# Substitutions in a minibinder against a Bacteroidales SprT-like protein

The binder covers a largely hydrophobic helical face of an SprT-like domain-containing protein from Bacteroidales, bordered by loops with aromatic and charged side chains. It has 74 residues and approaches with two helices and the loop between them.

Target sequence: MEITTKILKERFIEYNKRYFDDKLPMVDFRRHRTGNPVARLNTPNNGNLSISFSTVYNWNDKLIRDTLIHEMIHLYLVVNKKEWIFDHGIPFHLCCLKFLLKYRIDALGWFTKYPRF

Starting binder: MSREERIAELKDEIARIDHQIAVVNHVLNYYAGMAANGEEIDDDEDNMSTEELLRLRRWTRRRRAHYAALLAAA

Here is the predicted structure of the unmutated complex.
């Protein structure tokens, strides 16, 4: 399916309640037309946080969930000032491994391929 | 799928699994370093235990062995 910012916002609200105790701040949702990165958390100096998904992939519910949770883990670390200068440092890996084993959510993309249209 | 394509896919999968083992080992080494310094790993956010990480590593190593056997038979 084509990804939309409406889907991203609805899923963000759901997962924030389910996995993050509703503690994450709302962010802007955007799309980008390039394949790399697949998705990203934007943390500009003005503090206006946003999450962007690539439009070139044929998204499904599992793929949206796993990818959005990946970005929400980054958001969690940023807002709790556990901001590591490495995008994929120890705190990030710990959170992702917890999601994999506790919730079966593949936030690291270990078993994930991103099919294009 | 050609035999060469199948072999290449098996090698690629093994390389991905080796990276996964490296990630688990990196976290295990971090935990070992904290324990050596008398630091606590525990927090209220249900961080993975050393035992869970060792189980994940064993399972991941078994996956690697499976693909290695497939490659040897290819």
């Amino acid at each position: 399916m084509e990804i939309t910012t409406k889907i991203l916002k609805e899923r963000f609200i759901e997962y924030n309640k389910r996995y993050f105790d509703d503690k994450l701040p709302m962010v802007d949702f955007r799309r980008h037309r390039t394949g790399n990165p697949v998705a990203r958390l934007n943390t500009p100096n003005n503090g206006n946080l946003s999450i962007s998904f690539s439009t070139v992939y044929n998204w499904n519910d599992k793929l949206i969930r796993d990818t959005l949770i990946h970005e929400m883990i980054h958001l969690y670390l940023v807002v709790n000032k556990k901001e590591w200068i490495f995008d994929h440092g120890i705190p990030f890996h710990l959170c992702c491994l917890k999601f994999l084993l506790k919730y079966r959510i593949d936030a690291l993309g270990w078993f994930t391929k991103y099919p294009r249209f | 799928m050609s035999r060469e394509e199948r072999i290449a896919e098996l090698k690629d999968e093994i390389a991905r699994i080796d990276h996964q083992i490296a990630v688990v080992n990196h976290v295990l080494n971090y935990y070992a370093g904290m324990a050596a310094n008398g630091e606590e790993i525990d927090d209220d956010e249900d961080n993975m235990s050393t035992e869970e990480l060792l189980r994940l590593r064993r399972w991941t190593r078994r996956r690697r062995a499976h693909y290695a056997a497939l490659l040897a038979a290819a």

All structures and effects described here were computed from models of the interface, not measured. Each trial was compared with the best design up to that point, called the reference.

## Trial 1: L53I

Leu53, in the binder's second helix, only grazed target Leu97. With isoleucine, predicted affinity rose sharply, and L53I entered the reference. Ile53 made the same marginal contact, while binder Val27 now packed against Leu97. Those small differences did not explain so large a gain.

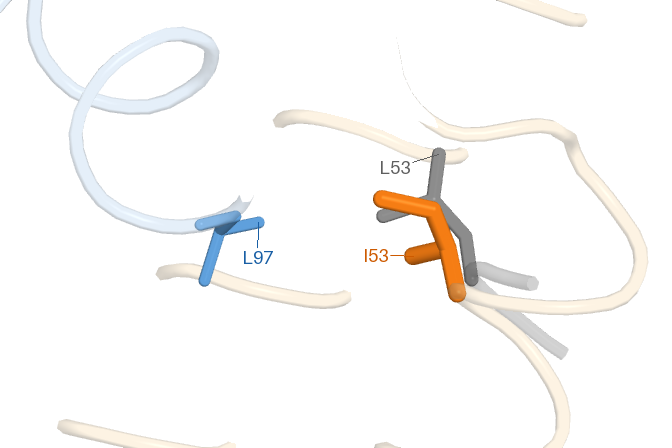
L53I beside target Leu97, with the old side chain in gray, the new one in orange and target residues in blue. These views use one predicted model apiece and draw its polar contacts as dashes; a bond that most other predictions lack is treated as absent in the text.

## Trial 2: T60V

Thr60, further along the second helix, had no consistent target contact. Swapping its hydroxyl for a methyl group was expected to hurt, and threonine stayed. Val60 only brushed target Trp110, so the contacts offered no clear cause.

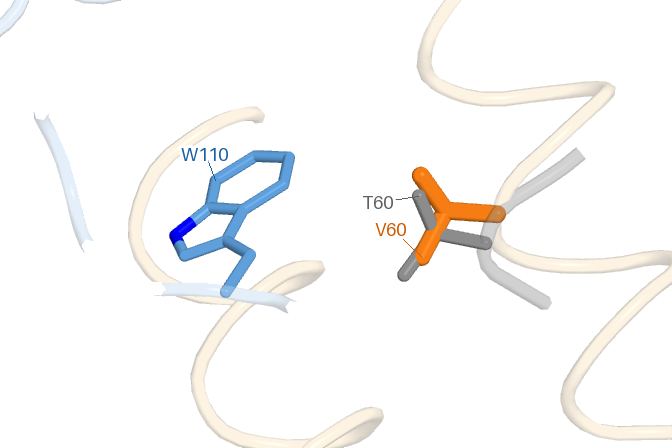
T60V shown with target Trp110.

## Trial 3: V27S

Val27, in the binder's first helix, rested on target Leu97. The predicted effect of serine was strongly negative, and the variant could not be placed reliably on the target. A small polar side chain probably covered this greasy patch poorly.

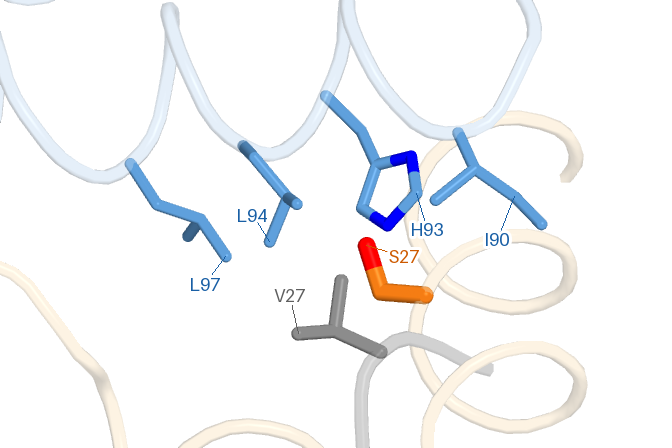
V27S among target Ile90, His93, Leu94 and Leu97.

## Trial 4: H26Y

His26, also in the first helix, packed against target Ile90. Tyrosine increased predicted affinity and was carried forward. Tyr26 reached Gly89 and His93 as well as Ile90, and binder Asn47 gained contact with Leu94. The larger ring likely covered more of the start of the target helix.

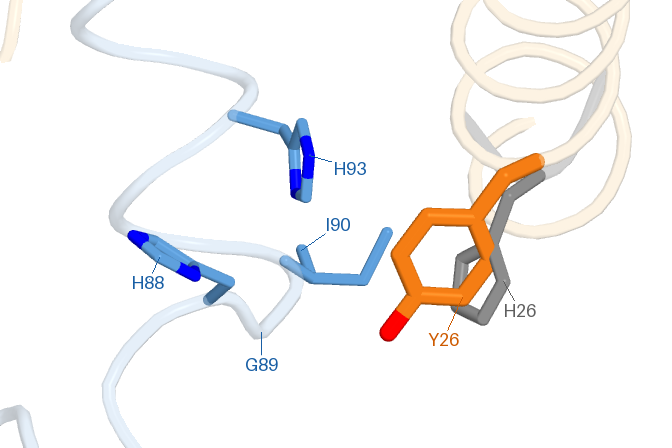
H26Y with target His88, Gly89, Ile90 and His93.

## Trial 5: V23A and A74V

Val23, in the first helix, lay against target His93 and Trp110, while Ala74, at the binder's C-terminus, had no lasting target contact. Together the substitutions were predicted to stabilize the complex, and both joined the reference.

The pose shifted, with Ala23 settling on target Leu108 and Val74 still off the interface. Binder Arg16 and Gln20 lost their hydrogen bonds to the Trp110 backbone. Gln20 left Trp110 to pack on Leu100 and hydrogen-bond to Asp106, and binder His19 met Phe111. A smaller residue at 23 may have let the helix reseat, but neither substitution was tested alone.

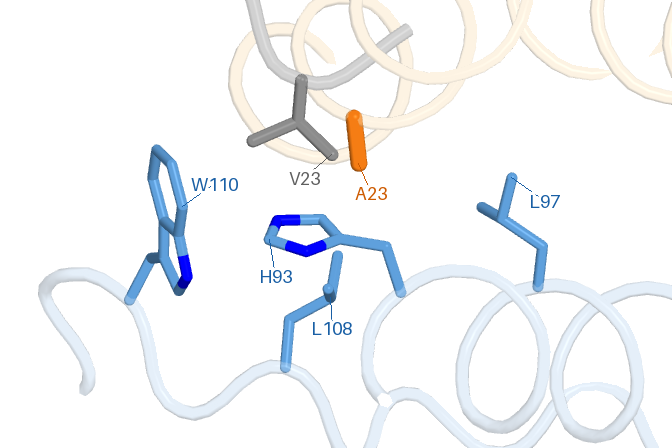
V23A with target His93, Leu97, Leu108 and Trp110.

## Trial 6: Y26N

The binder's Tyr26 now lay across target Ile90 and His93. With asparagine, predicted affinity fell steeply, and no dependable pose emerged. Histidine and tyrosine both offered a ring here, and the short amide probably could not replace that packing surface.

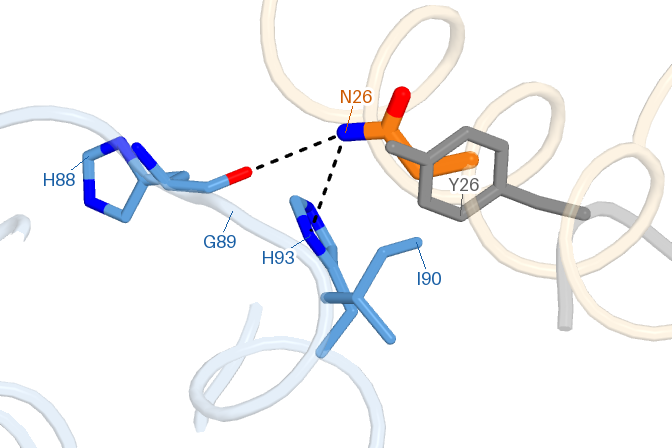
Y26N near target His88, Gly89, Ile90 and His93.

## Trial 7: K11R

Lys11, early in the first helix, made no regular contact with the target. Arginine left predicted affinity essentially unchanged and was not adopted. It kept the positive charge and likewise stayed off the interface.

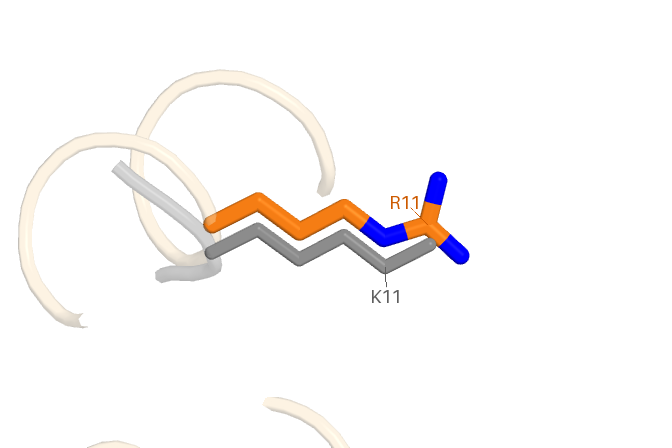
K11R, with no target residue near enough to draw.

## Trial 8: Y30W

Tyr30, in the first helix, leaned on target Ile90. The predicted effect of tryptophan was neutral, so tyrosine remained. Trp30 found no partner beyond Ile90, suggesting that either ring covered the available surface.

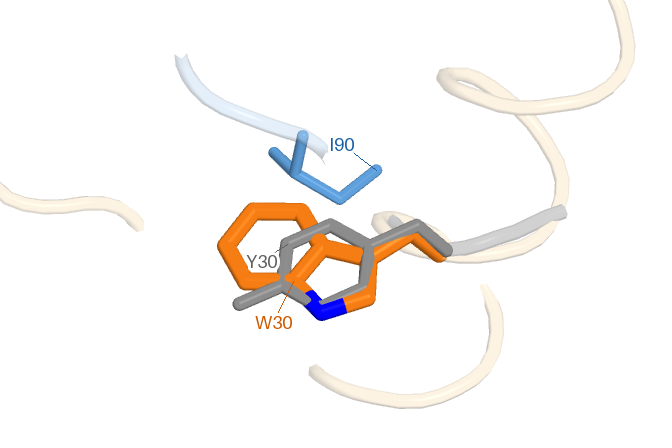
Y30W beside target Ile90.

## Trial 9: V27L

The binder's Val27 still sat against target Leu97. Leucine was predicted to destabilize the complex severely, and its binding pose was uncertain. Taken with the serine result, this suggested a snug hydrophobic site that suited valine's compact, branched shape.

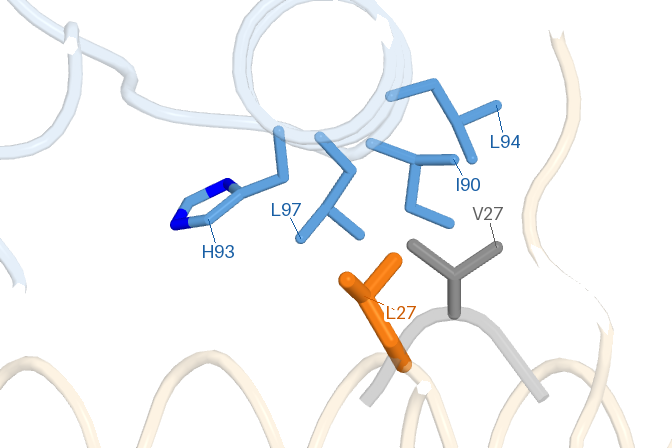
V27L surrounded by target Ile90, His93, Leu94 and Leu97.

## Trial 10: L56G

Leu56, in the second helix, nestled among target Leu97, Leu100 and Leu101. Glycine was expected to hurt badly. Gly56 barely reached Leu101, and binder Glu45, Met48 and Glu52 lost contacts with Lys98, Leu94 and Leu101, respectively. Binder Val27 picked up His93 and Trp59 picked up Leu101, apparently without compensating. Glycine probably left a hydrophobic cavity and may have loosened the helix.

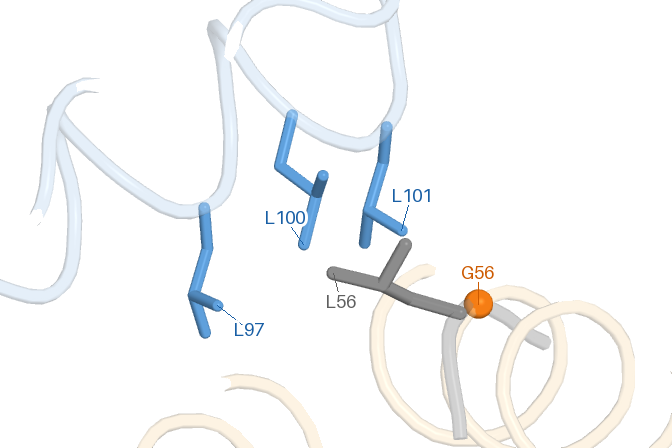
L56G facing target Leu97, Leu100 and Leu101.

## Trial 11: V24Y and M48Y

Val24, in the first helix, touched target Leu97, and Met48, in the connecting loop, spanned Leu94, Leu97, Lys98 and Leu101. With both changed to tyrosine, predicted affinity decreased greatly, and the models gave no trustworthy arrangement. Crowding or a buried hydroxyl could have been responsible, but the two effects could not be separated.

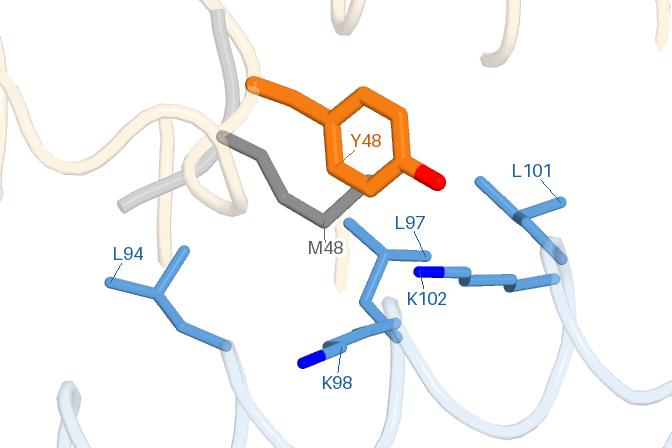
M48Y with target Leu94, Leu97, Lys98, Leu101 and Lys102.

## Trial 12: A23F

The binder's Ala23 sat against target Leu108. Phenylalanine had a large negative predicted effect and left the pose unresolved. A position that had accommodated valine and alanine probably lacked room for a ring.

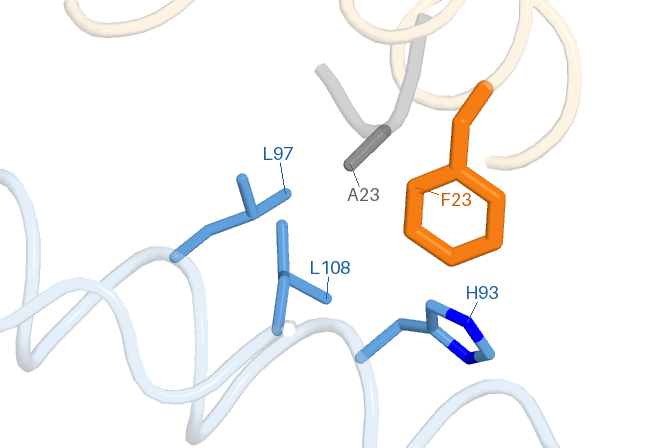
A23F among target His93, Leu97 and Leu108.

## Trial 13: L56R

Binder Leu56 occupied the cluster of target Leu97, Leu100 and Leu101. Predicted affinity fell heavily with arginine, and no credible pose was found. Burying a charge among leucines was likely costly. Like glycine, arginine failed to supply leucine's nonpolar bulk in the same shape.

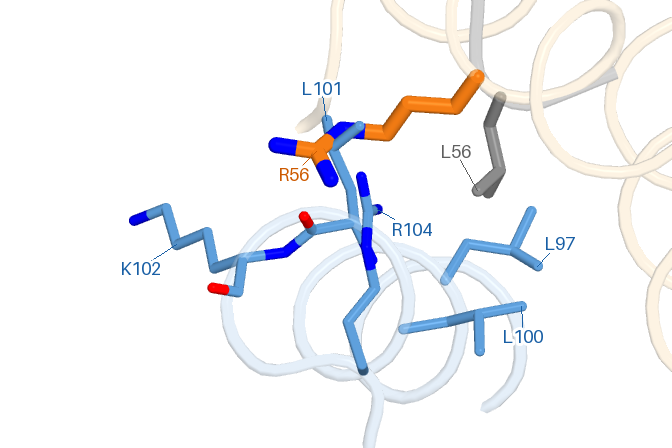
L56R laid onto the earlier design's pose, with target Leu97, Leu100, Leu101, Lys102 and Arg104.

## Trial 14: T60P

Thr60 of the binder by now skimmed target Leu100. Proline was predicted to destabilize the complex substantially. Pro60 packed on Leu101, and binder Arg16, Val27 and Tyr31 gained contacts. However, the binder loop lost Glu45's backbone hydrogen bond to Lys98, along with Asp46's packing on Tyr76 and salt bridge to Lys82. Proline lacks a backbone NH and may have distorted the helix, displacing the loop.

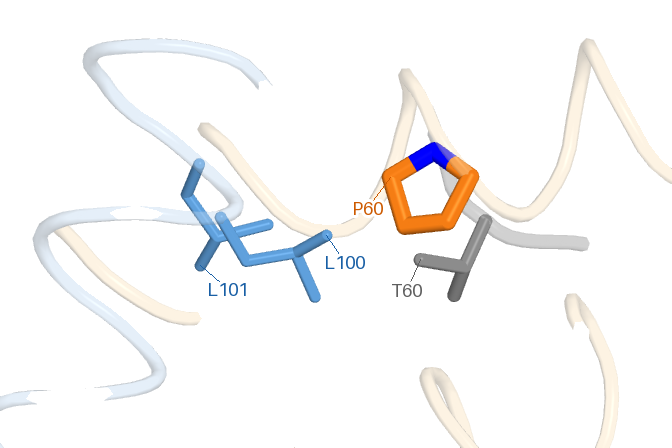
T60P with target Leu100 and Leu101.

## Trial 15: I53L

In the current reference, Ile53 had no persistent target contact. Restoring leucine made little difference to predicted affinity, and isoleucine was retained. Leu53 again grazed target Leu97. The earlier advantage of isoleucine therefore seemed to depend on the surrounding sequence or pose.

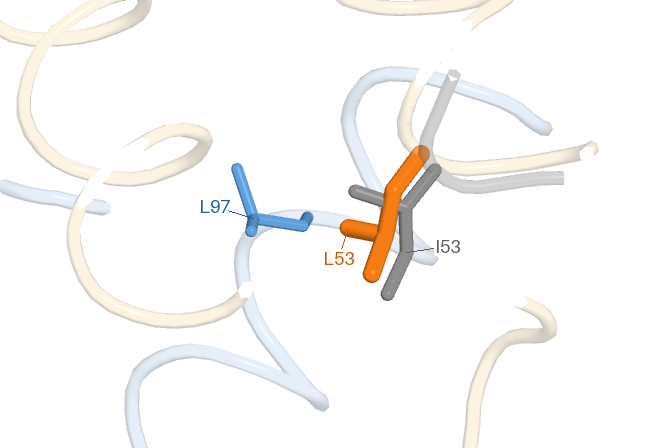
I53L next to target Leu97.

## Trial 16: M48F

The binder loop's Met48 covered target Leu94, Leu97, Lys98 and Leu101. Phenylalanine was expected neither to help nor to hurt, and methionine stayed. Phe48 kept the same partners, while Lys98 gained a backbone hydrogen bond with binder Asn47 and a salt bridge with Glu52. A ring evidently could fit here, which cast suspicion on V24Y or the tyrosine hydroxyl in trial 11.

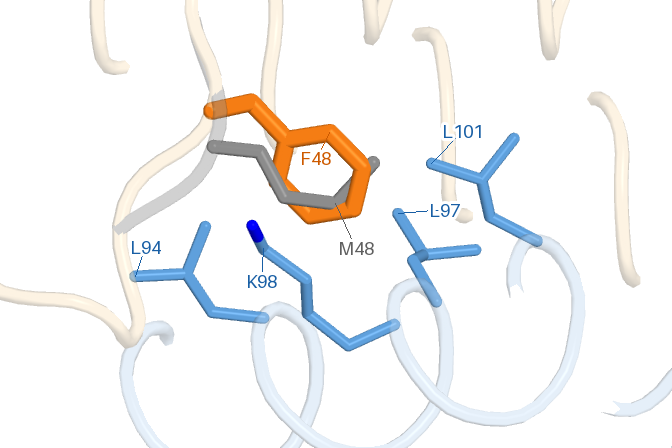
M48F against target Leu94, Leu97, Lys98 and Leu101.

## The resulting design and what the target favors

The best design came from trial 5 and carried V23A, H26Y, L53I and A74V. Its predicted affinity was far above that of the start, and its interface was modelled with confidence.

Final binder: MSREERIAELKDEIARIDHQIAAVNYVLNYYAGMAANGEEIDDDEDNMSTEEILRLRRWTRRRRAHYAALLAAV

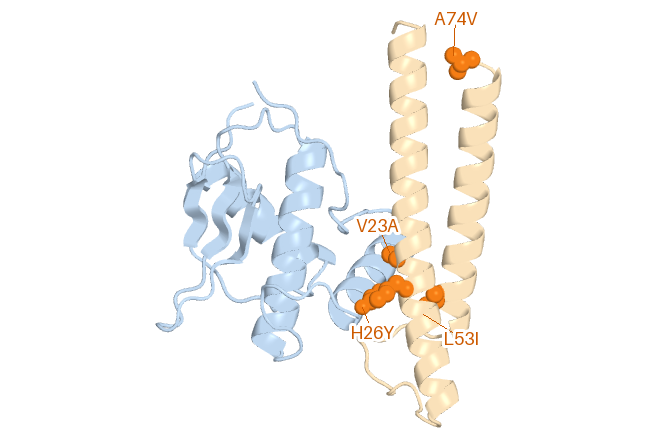
The final complex, with the target in pale blue, the binder in pale orange and side chains that differ from the start as orange spheres.

The predictions favored close hydrophobic packing on the target helix from Ile90 to Leu101. On the binder, this meant valine at 27 against Leu97, leucine at 56 in the leucine cluster, and methionine or phenylalanine at 48, with Val24 also on Leu97. Rings suited the Ile90 end: tyrosine at 26, and tyrosine or tryptophan at 30. Position 23 favored a small side chain facing Leu108.

Polar contacts lined the edges, though none was tested directly. Binder Asp44 and Asp46 paired with target Lys82, Asp12 with Lys113, and Gln20 with Asp106.

The predictions argued against asparagine at 26, serine or leucine at 27, a bulky ring at 23, glycine or arginine at 56, valine or proline at 60, and paired tyrosines at 24 and 48. Extra contacts alone did not ensure a gain, and the models favored preserving the fit of the hydrophobic core.